# An antibody Fv against UPF0235 protein GXY50_01220

The target is UPF0235 protein GXY50_01220 from a Syntrophomonadaceae bacterium.

Target sequence: MAVSVWQDGICLEIKVQPRSSRNKLVGNQQGIWKVKLTAPPVDGEANQALVSFLADIFGVSKQSVKILRGDTSKLKLVGIHGVSPGQAAEVLENLSGKK

Starting Fv, numbered sequentially along each chain: VH: QVQLQQSGADLVRPGASVKLSCTASGFTIGNVRMHWVKQRPEQGLEWIGRIEPADGEIKYAPKFQDKATLTADTSSNTAYLQLSSLTSEDTAVYYCGRFFVNDSWGQGTTLTVSS VL: DIVMTQSQKLMSTSVGDRVSITCKASQIVDDFLAWYQQKPGQSPKPLIYLASLRHTGVPDRFTGSGSGTDFTLTINNVQSDDLADYFCLQSIQFPQTFGAGTKLELK

The two are predicted to dock like this:
């Protein structure tokens, strides 16, 4: 399962690909969600872009999205409050190309 | 359980200002983005803007940028829509809501601007 | 601004029928398309988000489809309770914009 329970929400393993042409959820490989971001691979900017992107695709506040691990790494553990595992799985699978 | 309770109907004069309220129960507005929508029979639904109460970030539709002011008070769990320089075009029902995965709307506030 | 066009303002149907309500965006909105139902005197009720995902409690006879610019809300086995206005909303860019609505009524 690529979506785990965390507190009142979920957590996800995410691999970030910076300097892309657009922000996009690309897919899942071995339980890790791949996210392309336009932001450069500098600390803070990539993290802020990831937080904003995930807040947008789930319709939650940026405050609801926490980088739990991997602040300076392309591979991150991210927590999201206020979304159930079922909701999250449906959203992520829909956006990653299973249409 | 989850509820957005909006302030009651209001009758105001042209040129005045009004502040409409939207109080949340069952969730904390600091964890959401709160949207406002105007509805008139002939003009349909128009998105006014959204506020993220936790950091104060606001997006306005350009049409409403000089008409509407969005604020929020996390301590009272209440979002506000202020409308200024009222004209008859501001007569409408106004909704607050959360959108997307946890979509829910308030009951609406009818604003009448007397001619 | 992205214009959302619902080409049919009024559709007549019978109980038990299958109805398709369309919404067309003037620009690509990917899957960031929602559908709402509204009855007179009530606030909009959310039906579909991300073009095809049903909100909790929405009957499975309501189906959203499409991507990009062309979207359809299909109601199978129409019931009298389904007679309402239906609106689409794009949320890919600001300002977010609604379609003008399609009223579903009995023949």
């Amino acid at each position: 399962m690529a979506v785990s329970v965390w507190q009142d929400g979920i957590c996800l393993e995410i691999k970030v690909q910076p300097r892309s042409s657009r922000n996009k959820l690309v897919g899942n490989q071995q339980g890790i969600w791949k996210v392309k971001l336009t932001a450069p691979p500098v600390d803070g900017e990539a993290n802020q872009a990831l937080v904003s992107f995930l807040a947008d695709i789930f319709g939650v506040s940026k405050q609801s999205v926490k980088i739990l691990r991997g602040d300076t790494s392309k591979l991150k553990l991210v927590g999201i409050h206020g979304v159930s595992p079922g909701q999250a799985a449906e959203v992520l699978e829909n956006l990653s190309g299973k249409k | 359980q989850v509820q957005l309770q909006q302030s009651g109907a209001d009758l105001v004069r042209p040129g005045a200002s009004v502040k409409l309220s939207c109080t949340a129960s069952g969730f904390t507005i600091g964890n959401v983005r709160m949207h406002w929508v105007k509805q008139r029979p002939e003009q349909g639904l128009e998105w006014i803007g959204r506020i993220e109460p936790a950091d104060g970030e606001i997006k306005y539709a350009p049409k409403f940028q000089d008409k509407a002011t969005l604020t929020a008070d996390t301590s009272s769990n209440t979002a506000y829509l202020q409308l200024s320089s009222l004209t008859s075009e501001d007569t409408a029902v106004y909704y607050c809501g959360r959108f997307f995965v946890n979509d829910s709307w308030g009951q609406g506030t009818t604003l009448t601007v007397s001619s | 601004d992205i214009v959302m066009t619902q080409s049919q303002k009024l559709m007549s149907t019978s109980v038990g029928d299958r109805v398709s309500i369309t919404c067309k965006a003037s620009q690509i909105v990917d899957d960031f398309l929602a559908w709402y139902q509204q009855k007179p005197g009530q606030s909009p009720k959310p039906l579909i988000y991300l073009a095809s995902l049903r909100h909790t409690g929405v009957p499975d006879r309501f189906t959203g489809s499409g991507s990009g610019t062309d979207f359809t809300l299909t109601i199978n086995n129409v019931q009298s309770d389904d007679l309402a206005d239906y609106f689409c909303l794009q949320s890919i860019q600001f300002p977010q914009t609604f379609g003008a609505g399609t009223k579903l009524e009995l023949k």

All structures and effects described here come from computation, not from experiment.

## The heavy-chain loops

Let's talk about heavy V101F. It is predicted to hurt binding badly. The valine only grazes target F58, Q87 and V91, and with phenylalanine the complex cannot be modelled reliably. The ring may be too large for this spot.

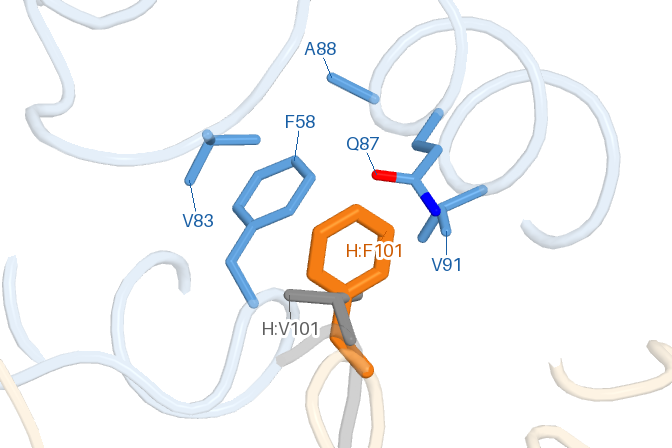
Heavy V101F near target F58, Q87 and V91, with the old side chain gray, the new one orange and the target's residues blue. Each close-up shows one of several predicted models, with close polar atoms joined by dashes; the discussion ignores those that don't recur across predictions.

The candidate heavy R33I is predicted to underperform the working design, still the starting Fv, by a wide margin. Arginine rests on target A55 and forms a salt bridge with D56, despite the like charge of nearby K62. Isoleucine lies against target V60 and S61 instead, and the likely cost is leaving D56 without its polar partner.

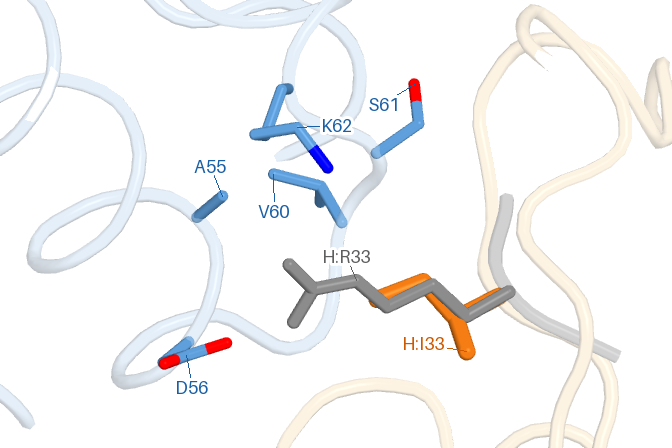
Heavy R33I with target A55, D56, V60, S61 and K62.

Now look at heavy E52I + E57N. The predicted call is much weaker binding. Both glutamates pair with target K62, and heavy E52 also hydrogen-bonds to its backbone and lies against it and S61. The candidate has no dependable modelled structure. Stripping negative charge from around the lysine is a plausible cause, though the mutations cannot be separated here.

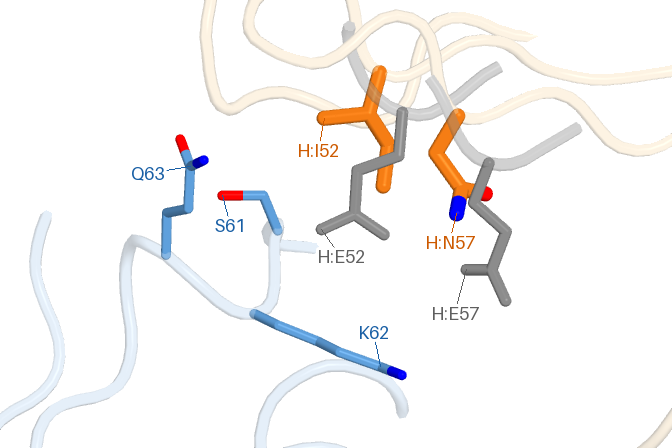
Heavy E52I + E57N with target S61, K62 and Q63.

## CDR-H1 and the light-chain loops

Let's talk about heavy N31G + light D31E. The pair is predicted to help binding and becomes the working design. Glycine keeps the backbone hydrogen bonds to target S61 and S64, while those from heavy N31 and G30 to target Q63 disappear. Light residue 31 trades a salt bridge with target K99 for packing on K98, and light F32 gains contact with target L95. Neither mutation can take the credit alone, but the asparagine side chain appears dispensable.

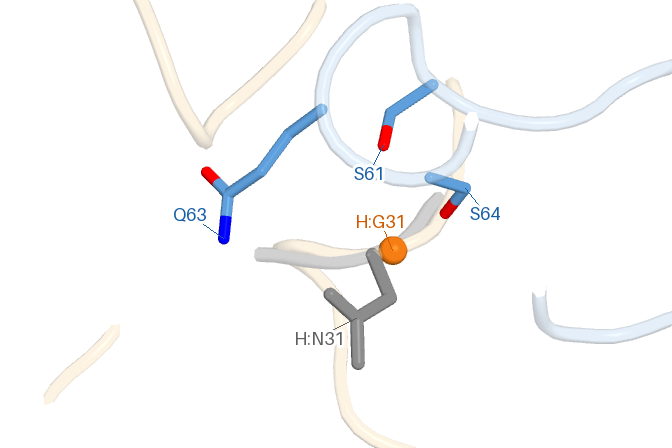
Heavy N31G with target S61, Q63 and S64.

Against this working design, light L53Y is predicted to fall far short. Leucine sits on target E90, V91 and N94. Tyrosine gives up V91, although it hydrogen-bonds to the E90 backbone and light Y49 also bonds to E90. Light S52 loses its bond to target N94, and heavy V101 comes off target F58. The new polar contacts apparently cannot repay the disturbed fit.

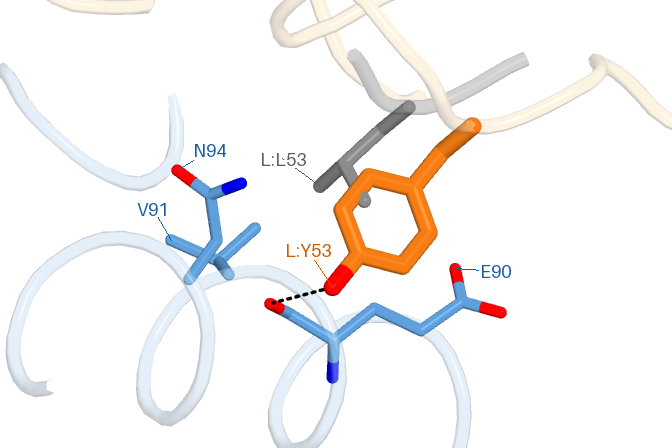
Light L53Y with target E90, V91 and N94.

Consider heavy R33Q + light E31Q. Predicted binding is about unchanged, so the working design stays. Heavy Q33 replaces the salt bridge with hydrogen bonds to target D56 and the V60 backbone. Light Q31 leaves target K98 and bonds to the N94 backbone. Unlike isoleucine, glutamine still offers D56 a donor, which may explain the tolerance.

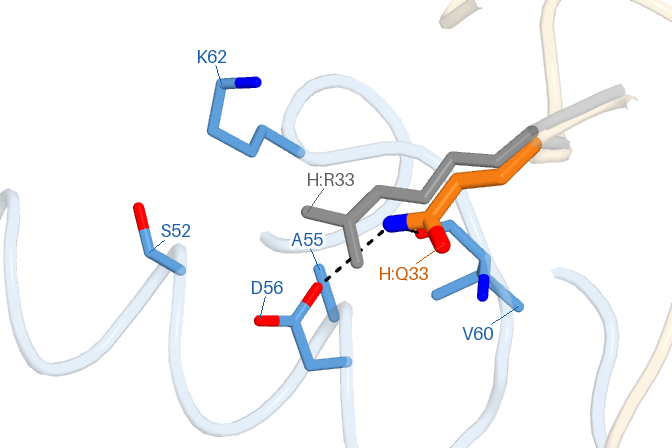
Heavy R33Q with target S52, A55, D56, V60 and K62.

Let's turn to heavy A54F + light E31D. Together they are expected to hurt binding severely. Phenylalanine touches target Q63 just as alanine does, while the shorter aspartate hardly reaches target N94 and K98. Heavy R33 gains target V60, but heavy F100 loses target I57 and light F32 loses target L95. Ring bulk, shorter reach or both could be responsible.

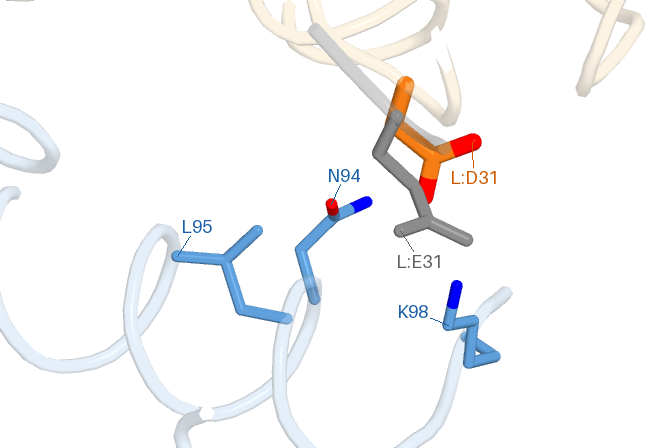
Light E31D with target N94, L95 and K98.

The candidate heavy R33Q + N102K is predicted to trail the working design by far. Glutamine again bonds to target D56, but lysine gives up the asparagine's hydrogen bonds to target Q87 and the G82 backbone. Heavy G31 also loses backbone bonds to target S61 and S64, and heavy F100 leaves target G59. Since R33Q is tolerated in the earlier pair, suspicion falls on N102K, without proof.

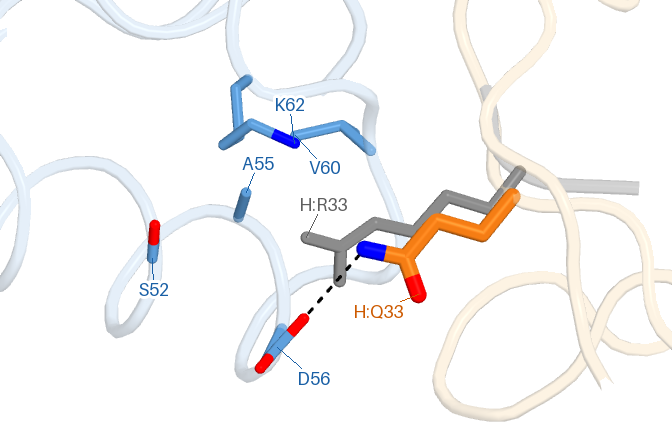
Heavy R33Q with target S52, A55, D56, V60 and K62.

## Around target F58 and K62

Look next at heavy V101T + light L50V. The predicted call is reduced binding. Threonine keeps valine's packing on target F58 and Q87 and adds a bond to the F58 backbone. Light V50 retains leucine's contacts with target V91 and L95, adding packing and a backbone hydrogen bond at N94. Target Q87 bonds to light Y49 in place of heavy N102. That switch may matter, but the contacts do not clearly explain the decline.

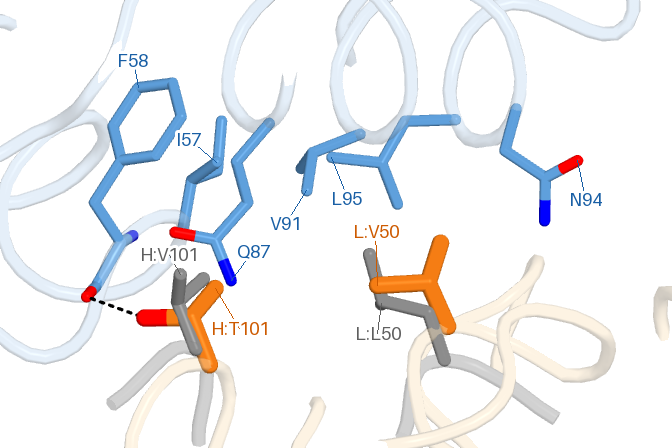
Heavy V101T + light L50V with target F58, Q87, V91, N94 and L95.

Let's talk about heavy E52S. It is predicted to hurt binding greatly. Serine only brushes target S61, losing glutamate's packing, salt bridge and hydrogen bond to the K62 backbone. Heavy D55 also loses its salt bridge with that lysine, and heavy F100 comes off target I57. This lone mutation suggests that heavy E52 holds the acidic cluster in place against target K62.

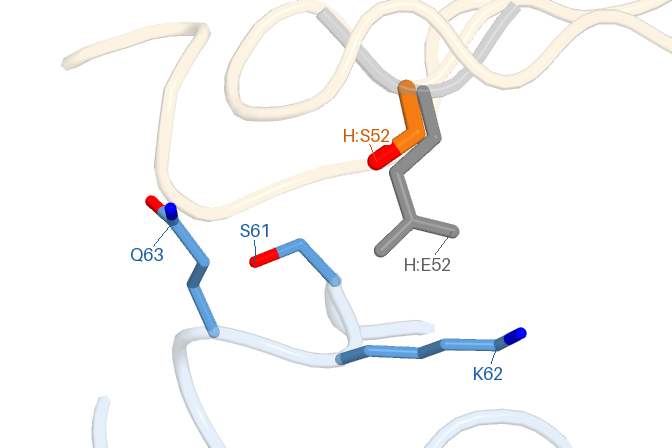
Heavy E52S with target S61, K62 and Q63.

## The CDR3 loops

The candidate light I92V is predicted to roughly match the working design and is not kept. Neither side chain makes lasting contact with the target, so removing a methyl group probably matters little.

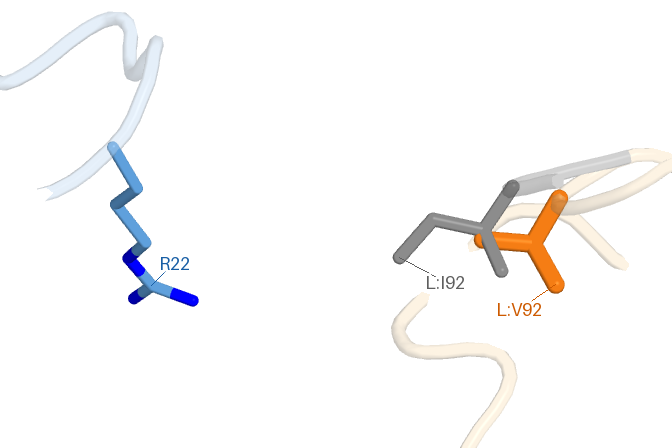
Light I92V with target R22.

Now consider heavy F100M. The predicted call is enhanced binding, and it joins the working design. Methionine covers target I57, F58 and G59 as phenylalanine does, while heavy V101 loses target Q87 and light F32 loses target L95. These contacts do not explain the gain, though a flexible hydrophobic chain may fit the surface better than a rigid ring.

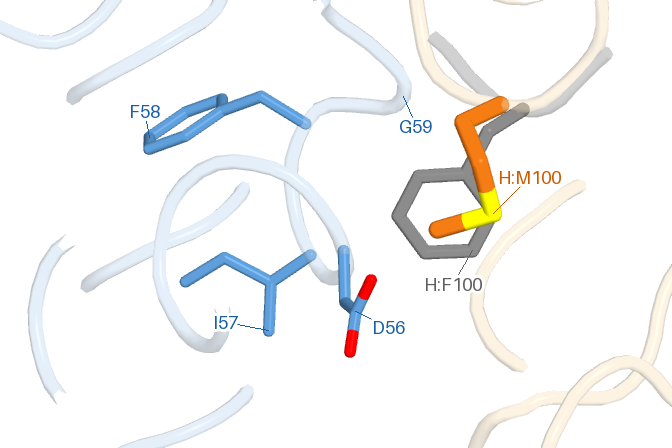
Heavy F100M with target D56, I57, F58 and G59.

## The light-chain side of the interface

Let's talk about light D30Y. It is expected to help binding and is carried forward. Aspartate's salt bridge with target R22 gives way to tyrosine packing on that residue, and light L50 loses a backbone bond to target N94. Aromatic rings can lie favorably against arginine, which may be worth more here than a charge pair competing with water.

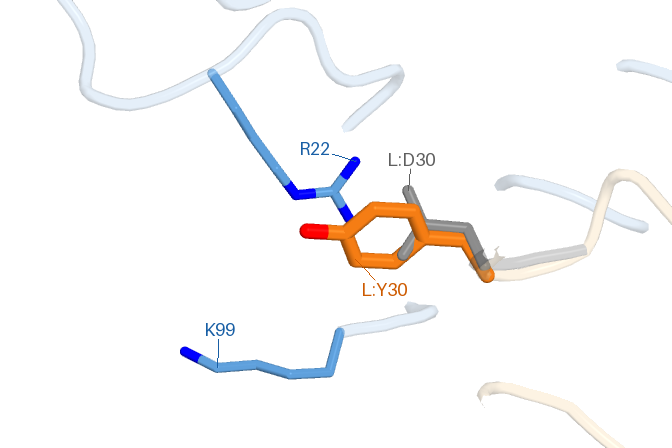
Light D30Y with target R22 and K99.

The candidate light Y30N + L50I is predicted to underperform the working design. Asparagine scarcely meets target R22, where tyrosine packs. Isoleucine extends leucine's contact with target V91 to N94 and L95, with a backbone bond to N94. Losing the ring could explain the result, but both candidates with a beta-branched residue at light 50 decline, so that mutation may contribute.

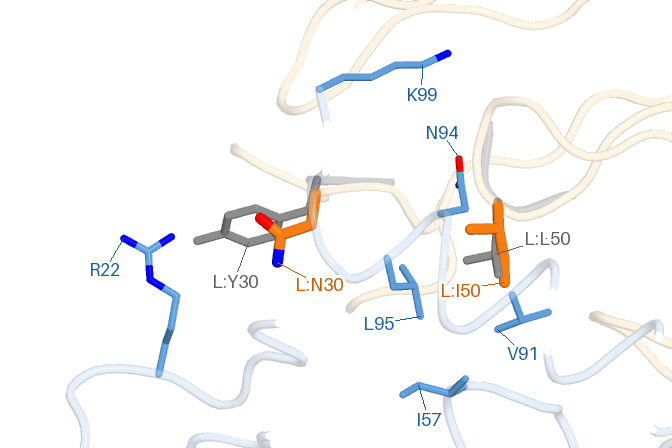
Light Y30N + L50I with target R22, V91, N94 and L95.

Look at light Y49N + L53K. Predicted binding is greatly reduced. The framework tyrosine lightly touches target E90 and V91, whereas asparagine makes no steady contact. Lysine keeps leucine's packing on target E90 and V91 and adds a salt bridge with E90, but loses N94. Leucine's shape may matter more than charge, though losing the tyrosine could also be costly.

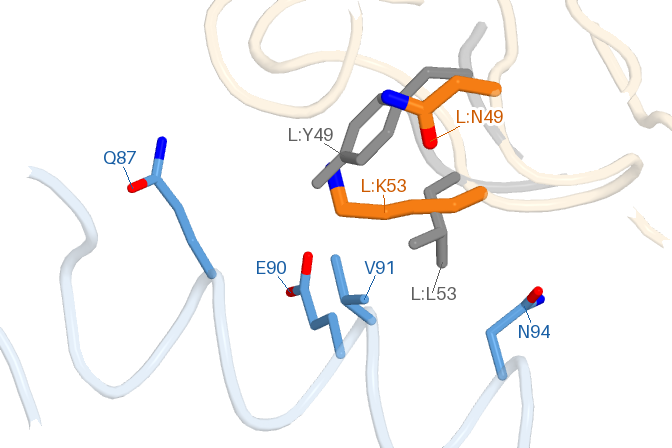
Light Y49N + L53K with target Q87, E90, V91 and N94.

## The whole interface

The best design carries heavy N31G + F100M and light D30Y + D31E. It is predicted to bind far better than the starting Fv, with a confidently modelled interface.

Final sequence: VH: QVQLQQSGADLVRPGASVKLSCTASGFTIGGVRMHWVKQRPEQGLEWIGRIEPADGEIKYAPKFQDKATLTADTSSNTAYLQLSSLTSEDTAVYYCGRFMVNDSWGQGTTLTVSS VL: DIVMTQSQKLMSTSVGDRVSITCKASQIVYEFLAWYQQKPGQSPKPLIYLASLRHTGVPDRFTGSGSGTDFTLTINNVQSDDLADYFCLQSIQFPQTFGAGTKLELK

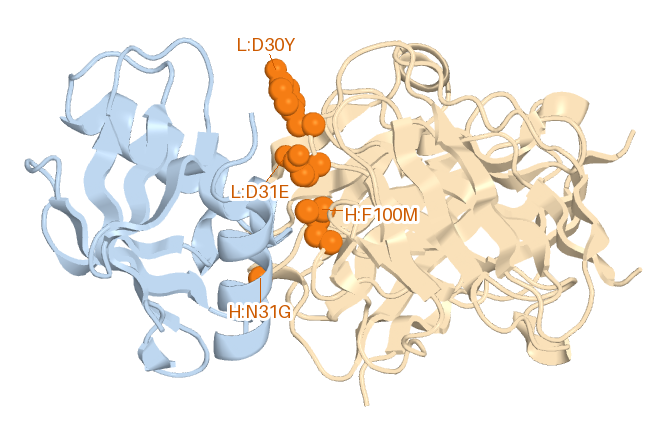
The final complex, with the target pale blue, the binder pale orange and side chains that differ from the start as orange spheres.

The predictions favor an acidic cluster of heavy E52, D55 and E57 around target K62, with the clearest evidence for E52. They favor a hydrogen-bond donor at heavy 33 for target D56 and asparagine at heavy 102 for target G82 and Q87. At heavy 31, glycine suffices to meet target S61 and S64 through the backbone.

For packing, they favor methionine at heavy 100 over target I57 to G59, valine at heavy 101 beside target F58, leucines at light 50 and 53 on the helix bearing target V91, and tyrosine at light 30 against target R22. Light 31 tolerates glutamate or glutamine, as judged from paired mutations.

They argue against rings at heavy 101 and light 53, isoleucine at heavy 33 and removing the heavy E52 carboxylate. Less certainly, they disfavor phenylalanine at heavy 54, lysine at heavy 102 or light 53, and beta-branching at light 50. An added hydrogen bond or salt bridge does not by itself improve predicted binding.